Engineer: The target is a winged helix-turn-helix domain-containing protein from Oceanospirillaceae.
Target sequence: MKGMKHPNTSTAQRERFLTSLESAGGRGISTLEARNLLDILHPSGRIKELREQGYEITTIWSREQTATREHRVARYVLISESDCDAC
Starting nanobody, numbered sequentially along the chain: QVQLVESGGGLVQAGGSLRLSCAASGRTSSINAMGWFRQAQGKEREFVATIRFLGSRTYYTNSVKGRFTISRDDATNTVYLQMNSLKPEDTAIYYCAASNIAAVGLFRRGKAEFYWGQGTQVTVSS

Computed backbone of the complex, before any changes:
């Protein structure tokens, strides 16, 4: 039966998160997007792990509407390595 | 600790091919990227290629793009460098490197702590 899901391991989550951050560029990926679109329950933990691997990821805070109220939501932006050649 | 064992170097005529291997053993769960550097006689060690384990993404120095391919067999913790269309300028000692740092900018600039292999000589005759 084709329909078994791949494991949602922390490694798989980091792969999806990093791929999405690379595609998003300066727009970044919010915690709401990470949870809802990328199936990452604890995005901040995955970001900590990516930072430990040397990725330069900036946190920007924004206000986003949720189902119940407006929240301050973290948005993560990967700094491109070509944009940081002087580093 | 991580140990890296390289193989596959040798003498080859220009235009030929070689395949280098690097087998990692020990505490390999700490490794997030592996790659190759080379050092020609009288020159500084330079970056050749890396593979980021997360997503298996590969990066190359410009002078080898299209000729060299890095790949990984994660079942055996072995990384390969397929070198095609070899030129005399490719003559060097090739070193395998492994790091917990996977960001390519840090890896390629040598701004990471590396485990190093012993090196394997590649000589390309004209």
């Amino acid at each position: 039966m084709k329909g078994m899901k791949h494991p949602n391991t922390s490694t798989a989550q980091r792969e999806r998160f990093l791929t999405s951050l690379e595609s998003a560029g300066g727009r970044g990926i919010s915690t709401l997007e990470a949870r809802n679109l990328l199936d990452i329950l604890h995005p901040s933990g995955r970001i900590k792990e990516l930072r430990e691997q040397g990725y330069e990821i900036t946190t920007i805070w924004s206000r986003e509407q949720t189902a119940t109220r407006e929240h301050r939501v973290a948005r993560y932006v990967l700094i491109s390595e070509s944009d940081c050649d002087a580093c | 600790q991580v140990q890296l064992v390289e193989s596959g170097g040798g003498l080859v005529q220009a235009g030929g091919s070689l395949r280098l291997s690097c087998a990692a053993s020990g505490r390999t769960s700490s490794i997030n990227a592996m790659g190759w550097f080379r050092q020609a006689q009288g020159k500084e060690r330079e970056f050749v290629a890396t593979i980021r384990f997360l997503g298996s993404r590969t990066y190359y120095t410009n002078s080898v793009k299209g000729r060299f391919t890095i790949s990984r067999d994660d079942a055996t913790n072995t990384v390969y460098l397929q070198m095609n269309s070899l030129k005399p300028e490719d003559t060097a000692i090739y070193y395998c490197a492994a790091s917990n740092i996977a960001a390519v900018g840090l890896f390629r600039r040598g701004k990471a702590e590396f485990y190093w292999g012993q090196g394997t000589q590649v000589t390309v005759s004209s």
Nothing here has been measured: the structures and the effects of every edit are computed. The first edit is G105R, in CDR3. What does the binder's Gly105 do before the change, and what happens after it?

Analyst: Gly105 has no side chain to offer; its backbone hydrogen-bonds to the target's Glu81. With arginine there, predicted binding is far stronger, so G105R is carried forward. Arg105 forms modelled salt bridges with the target's Glu56 and Asp83 and lies against Glu81. The likely reason is charge: a positive side chain now sits among three acidic residues.

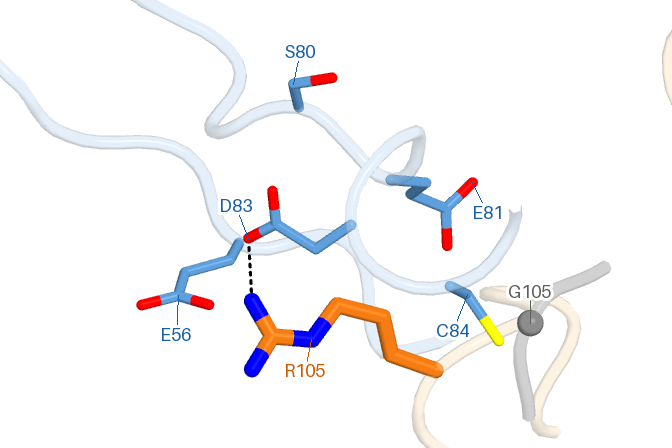
G105R, with the old side chain in gray, the new one in orange and target residues including Glu56, Glu81 and Asp83 in blue. In every panel, a dashed line is a polar contact in that particular model; the text goes by what most predictions agree on, which may be fewer bonds.

Engineer: Now N100D, also in CDR3. It swaps a neutral polar side chain for a negative one of similar size. What is nearby?

Analyst: Asn100 makes only slight contact with the target's Glu52 and Gln53. The edited design is expected to be a weaker binder, and the current lead stays as it is. Asp100 keeps a marginal touch on Gln53 but no longer meets Glu52. Repulsion between two negative charges may be the cause, since aspartate is brought close to a glutamate.

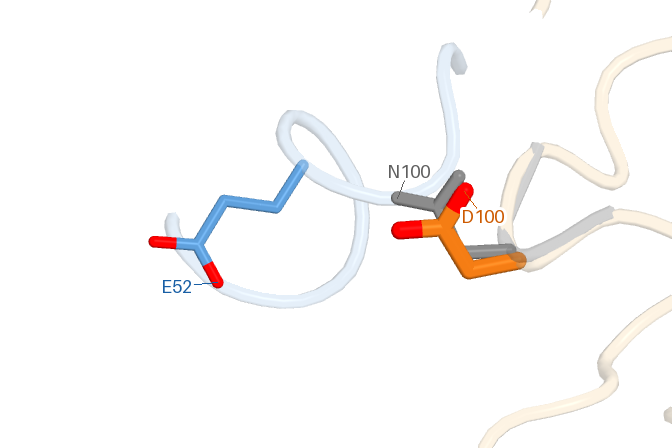
N100D, drawn with the target's Glu52.

Engineer: Moving to CDR2, the edit is L54K, a greasy side chain traded for a long, charged one. What does Leu54 hold on to?

Analyst: Leu54 rests against the target's Arg14, Glu15 and Leu18. The modelled interface deteriorates badly with lysine, and the edit is dropped. The prediction gives no reliable placement for Lys54, so there are no new contacts to read. A plausible reason is that lysine gives up leucine's hydrophobic contact with Leu18 and puts a positive charge near Arg14.

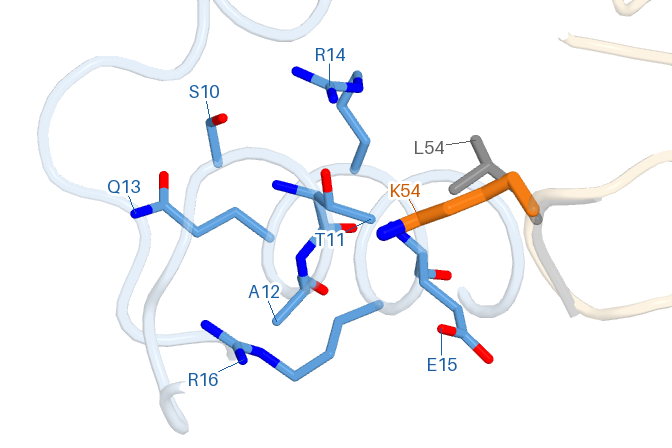
L54K, laid onto the earlier design's pose, with target residues including Arg14 and Glu15.

Engineer: Y59L removes an aromatic ring and its hydroxyl near the end of CDR2. Does Tyr59 have much contact to lose?

Analyst: Very little: it grazes the target's Glu22 and Glu81. Even so, the Leu59 design ranks far worse, and the current lead keeps its tyrosine. The variant's pose is too uncertain to show what replaces those contacts. Leucine cannot offer a polar group to the two glutamates, but such light contacts do not explain so large a drop.

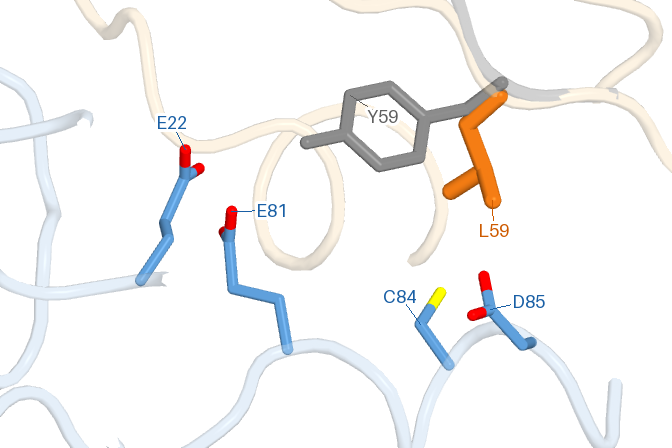
Y59L, laid onto the earlier design's pose, with target residues including Glu22 and Glu81.

Engineer: This round joins two edits, R52K + R108Y. One keeps a positive charge in CDR2; the other removes one from CDR3. What do the two arginines do beforehand?

Analyst: Arg52 lies over the target's Leu18 and forms a salt bridge with Glu22, while Arg108 leans on the target's Cys87. Together the edits make for a far weaker predicted binder, and neither is kept. Neither Lys52 nor Tyr108 is placed with confidence. The round cannot say which edit does the damage, or whether both do.

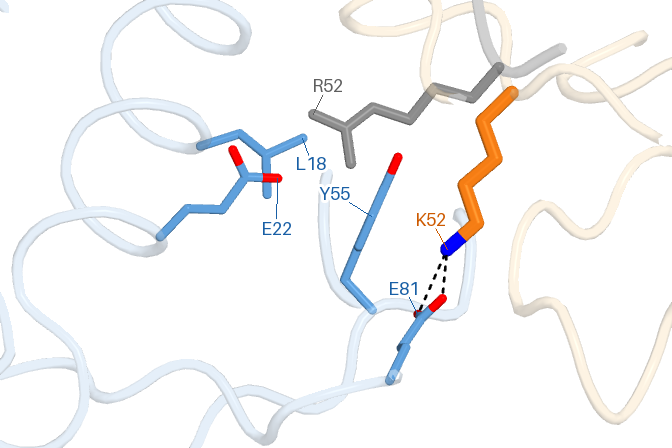
The R52K part of the double edit, with the target's Leu18, Glu22, Tyr55 and Glu81.

Engineer: A102G takes away a single methyl group in CDR3. What does Ala102 contribute?

Analyst: Its backbone pairs with the backbone of the target's Gln53, and its methyl sits against Tyr55. Predicted binding is stronger with glycine, and A102G joins G105R in the current lead. The pairing with Gln53 remains, and the backbone of Gly102 gains a hydrogen bond to Tyr55 in place of the methyl contact. Having less bulk at this spot may let the backbone come into play.

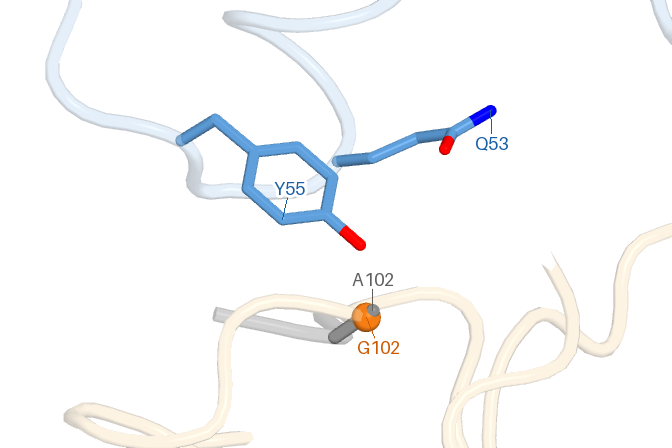
A102G, with the target's Gln53 and Tyr55.

Engineer: E113K reverses a charge towards the end of CDR3. Is the target within reach?

Analyst: No, Glu113 has no lasting contact with it. The prediction barely moves, and the current lead is unchanged. Lys113 has no steady contact either, which fits an edit made away from the interface.

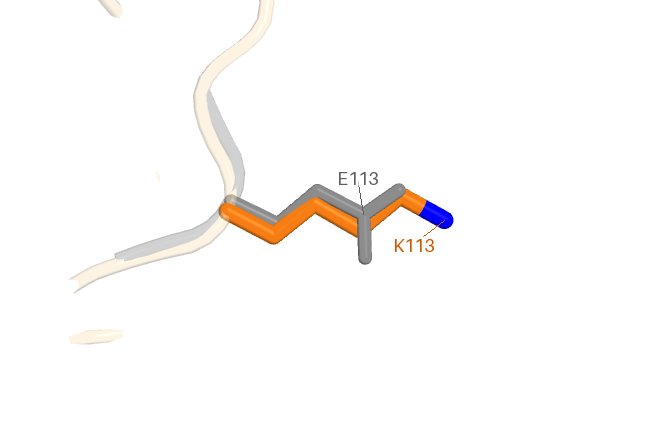
E113K, with no target residue close enough to be drawn.

Engineer: Back to CDR2 for R52Y, which replaces a positive side chain with an aromatic, uncharged one. What is Arg52 doing in the current lead?

Analyst: It lies over the target's Leu18 and Tyr55 and forms salt bridges with Glu22 and Glu81. With tyrosine, the design ranks far worse, so Arg52 stays. The model does not settle on a position for Tyr52. Loss of charge is the likely problem, because tyrosine could still lie against Leu18 but cannot form a salt bridge with either glutamate.

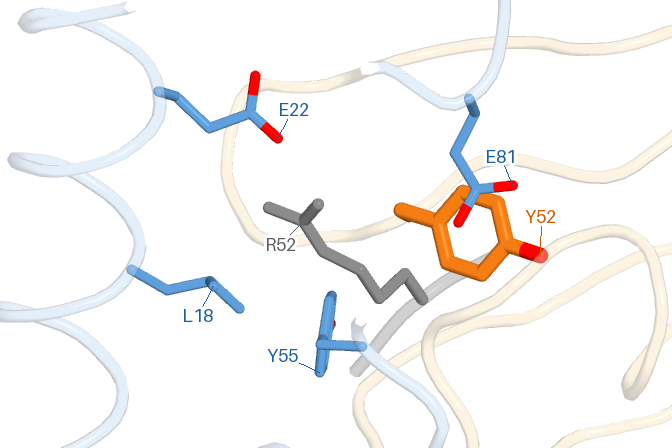
R52Y, with the target's Leu18, Glu22, Tyr55 and Glu81.

Engineer: Another pair, F107W + E113K, both in CDR3. Phenylalanine becomes the larger aromatic tryptophan, and the charge reversal at 113 returns. Does either position touch the target?

Analyst: Neither Phe107 nor Glu113 has a steady contact. The modelled interface improves, and both edits enter the current lead, alongside G105R and A102G. Trp107 and Lys113 do not reach the target either, so the contacts leave the gain unexplained. E113K alone, on this same background, changes next to nothing, which points to F107W or to the two acting together. F107W by itself is untested.

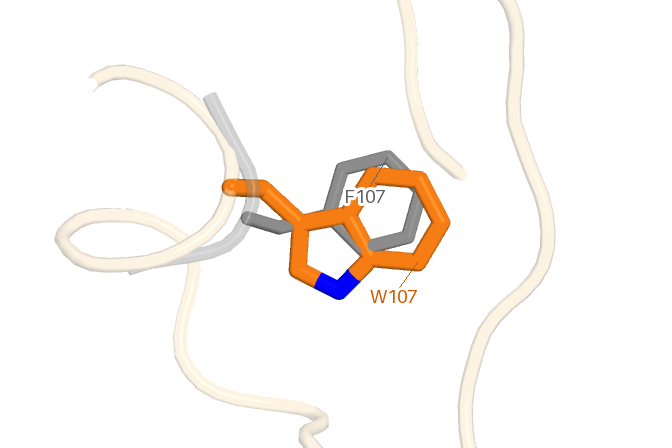
F107W, with no target residue close enough to be drawn.

Engineer: A103Y puts a large aromatic side chain where CDR3 has a small one. What surrounds Ala103?

Analyst: Its backbone pairs with that of the target's Gln53, and its side chain sits against Gly54 and Tyr55. Tyrosine is expected to be a far weaker binder here, and alanine remains. Tyr103 does find new partners, touching Glu56 and hydrogen-bonding to the backbone of Ile79. In exchange, the pairing with Gln53 disappears, as does the hydrogen bond from the backbone of the binder's Val104 to Glu81. The side chain is probably too bulky for this spot.

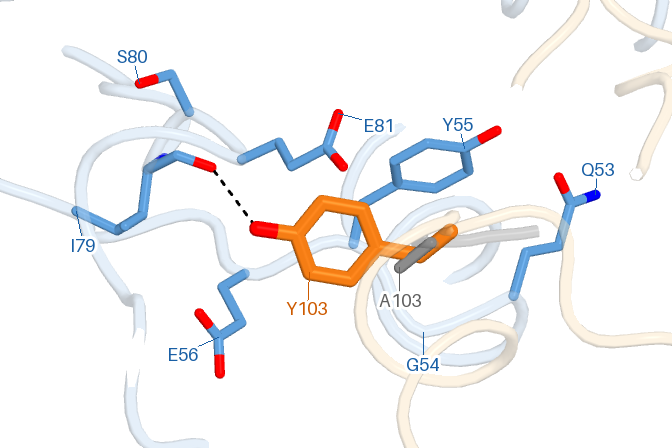
A103Y, with target residues including Gln53, Tyr55, Glu56 and Ile79.

Engineer: Same position, different chemistry: A103R. The side chain is again large, but it is positive, and acidic residues are close. Does that change the picture?

Analyst: The starting contacts are the same, with Gln53, Gly54 and Tyr55. The arginine version ranks worse, though not by the wide margin seen with tyrosine, and the current lead stands. Arg103 forms a salt bridge with the target's Glu56 and also touches Glu81, while the binder's Asn100 gains a hydrogen bond to the backbone of Glu52. But Arg105 loses its own salt bridge with Glu56, and the pairing with Gln53 goes too. The new charge seems to compete for a partner already in use.

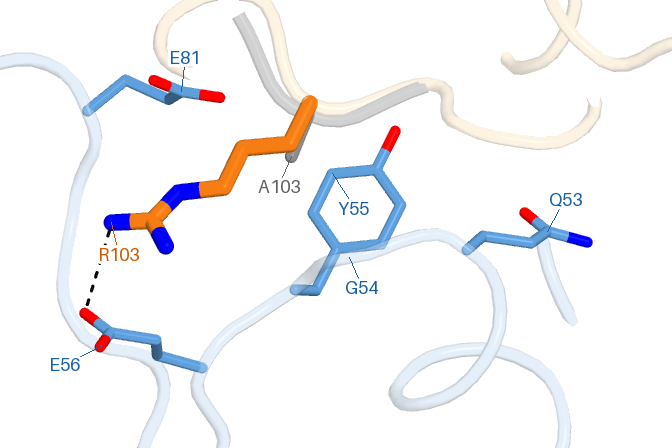
A103R, with target residues including Gln53, Glu56 and Glu81.

Engineer: G102W + A103Y enlarges two neighbours at once. What is at stake?

Analyst: Both residues pair through their backbones with the target's Gln53; Gly102 also hydrogen-bonds to Tyr55, and Ala103 sits against Gly54 and Tyr55. Predicted binding is far weaker, and neither edit is taken up. Neither new side chain has a dependable position. A103Y is already harmful alone, so this round does not reveal what Trp102 adds. Crowding is a reasonable suspicion.

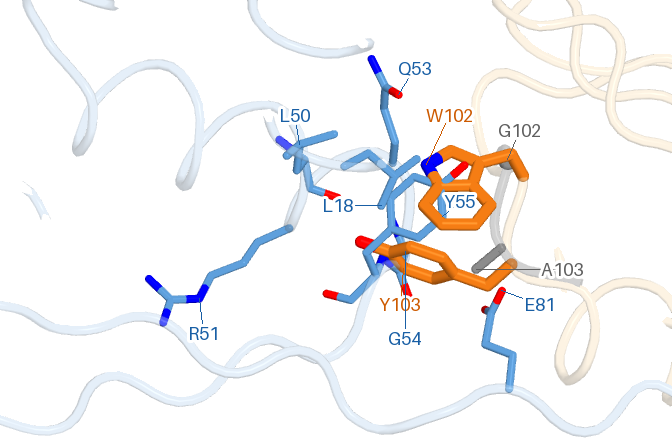
G102W + A103Y, laid onto the earlier design's pose, with target residues including Leu18, Gln53 and Tyr55.

Engineer: G102L tests position 102 by itself, with a mid-sized greasy side chain. What becomes of it?

Analyst: Gly102 starts with the same backbone bonds to the target's Gln53 and Tyr55. Leucine leaves the modelled interface far worse, and glycine is retained. No trustworthy pose emerges for Leu102. Size is the likely obstacle: alanine is workable here and glycine is better, but leucine is much larger than both.

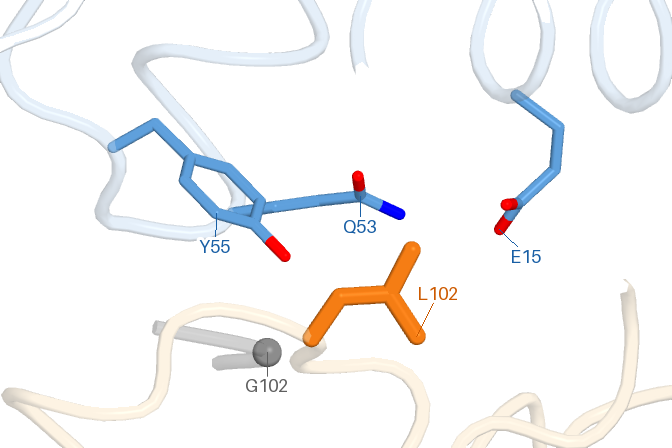
G102L, with the target's Glu15, Gln53 and Tyr55.

Engineer: I101S exchanges a greasy CDR3 side chain for a small polar one. What does Ile101 cover?

Analyst: It lies against the target's Gln53. The serine design is predicted to bind far more weakly, and Ile101 stays. Ser101 only skims Gln53 and Gly54, and Ala103 loses its backbone pairing with Gln53; a new contact between Arg105 and Glu56 does not make up for it. Serine probably has too little hydrophobic surface to do isoleucine's job.

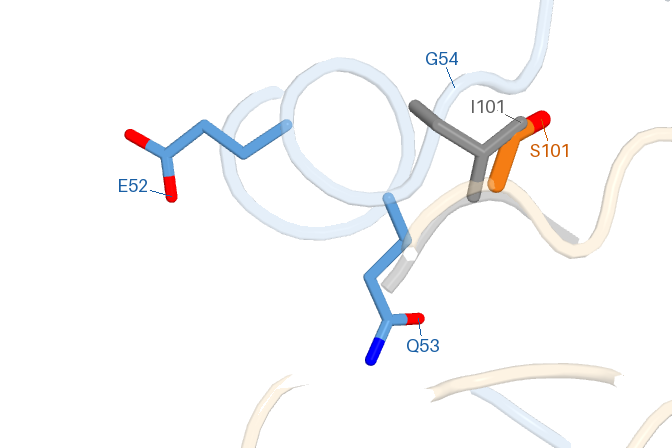
I101S, with the target's Glu52, Gln53 and Gly54.

Engineer: A103S returns to position 103 with a side chain only slightly larger than alanine, and polar. How does it compare?

Analyst: Ala103 still has its backbone pairing with Gln53 and its contacts with Gly54 and Tyr55. The swap makes no real difference to predicted binding, so the current lead keeps alanine. Ser103 loses the pairing but stays against Gly54 and Tyr55 and hydrogen-bonds with Glu81, which Arg105 now also touches. Those gains may offset the loss, and serine is small enough to fit.

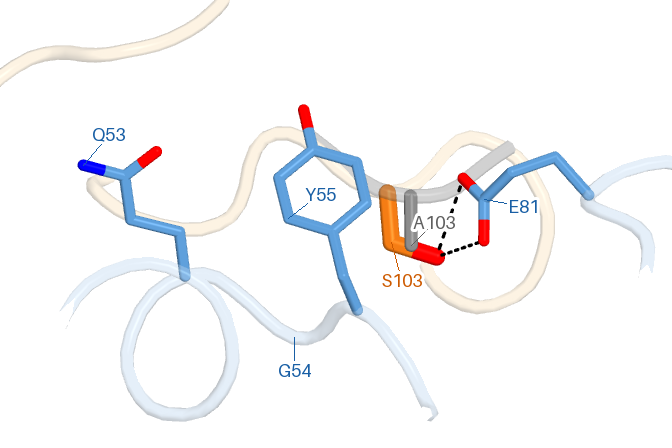
A103S, with the target's Gln53, Gly54, Tyr55 and Glu81.

Engineer: R105Y replaces the arginine introduced at 105 with an uncharged aromatic. What does Arg105 hold in the current lead?

Analyst: A salt bridge with the target's Glu56. Tyrosine ranks worse, and the arginine is kept. Tyr105 hydrogen-bonds to the backbone of Gly54 instead. That is probably a poor exchange beside so many acidic residues, where a positive charge has more to gain.

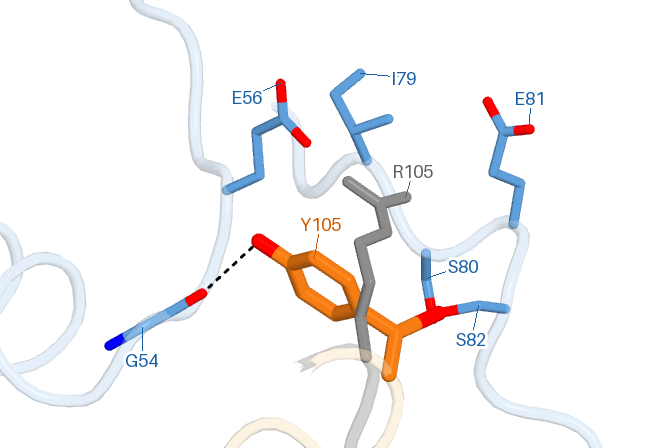
R105Y, with target residues including Gly54, Glu56 and Glu81.

Engineer: Which design comes out on top, and what does it carry?

Analyst: The best is the lead with G105R, A102G, F107W and E113K. It is predicted to bind far more strongly than the starting nanobody, though its modelled interface earns only moderate confidence.
Final sequence: QVQLVESGGGLVQAGGSLRLSCAASGRTSSINAMGWFRQAQGKEREFVATIRFLGSRTYYTNSVKGRFTISRDDATNTVYLQMNSLKPEDTAIYYCAASNIGAVRLWRRGKAKFYWGQGTQVTVSS

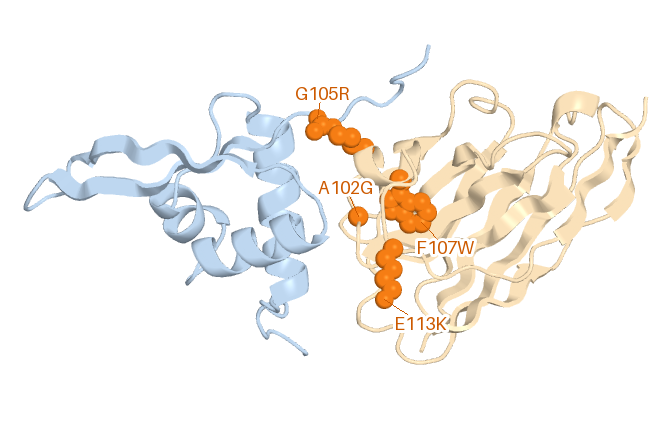
The whole final complex, with the target in pale blue, the binder in pale orange and the side chains that differ from the start as orange spheres.

Engineer: What does this target want from a binder?

Analyst: The predictions favor positive charge facing its acidic residues. Arginine suits position 105, near Glu56, and position 52, near Glu22; tyrosine does worse at both. Lysine at 52 remains unsettled, because it was tried only alongside R108Y. Arg57, which also pairs with Glu22 in the model, was never varied. Negative charge is best avoided at 100, close to Glu52.

Greasy side chains are favored at two places: leucine at 54, against Arg14, Glu15 and Leu18, and isoleucine at 101, against Gln53. Lysine at 54 and serine at 101 both cost a great deal.

Where CDR3 runs along Gln53 and Tyr55, small residues are favored. Glycine is best at 102, and alanine or serine serves at 103. Bulk is the thing to avoid there, even when it brings a new salt bridge.

Two points rest on less. Tyr59 appears worth keeping, although its contacts do not show why. Tryptophan at 107 may help without touching the target, but it was tried only together with E113K.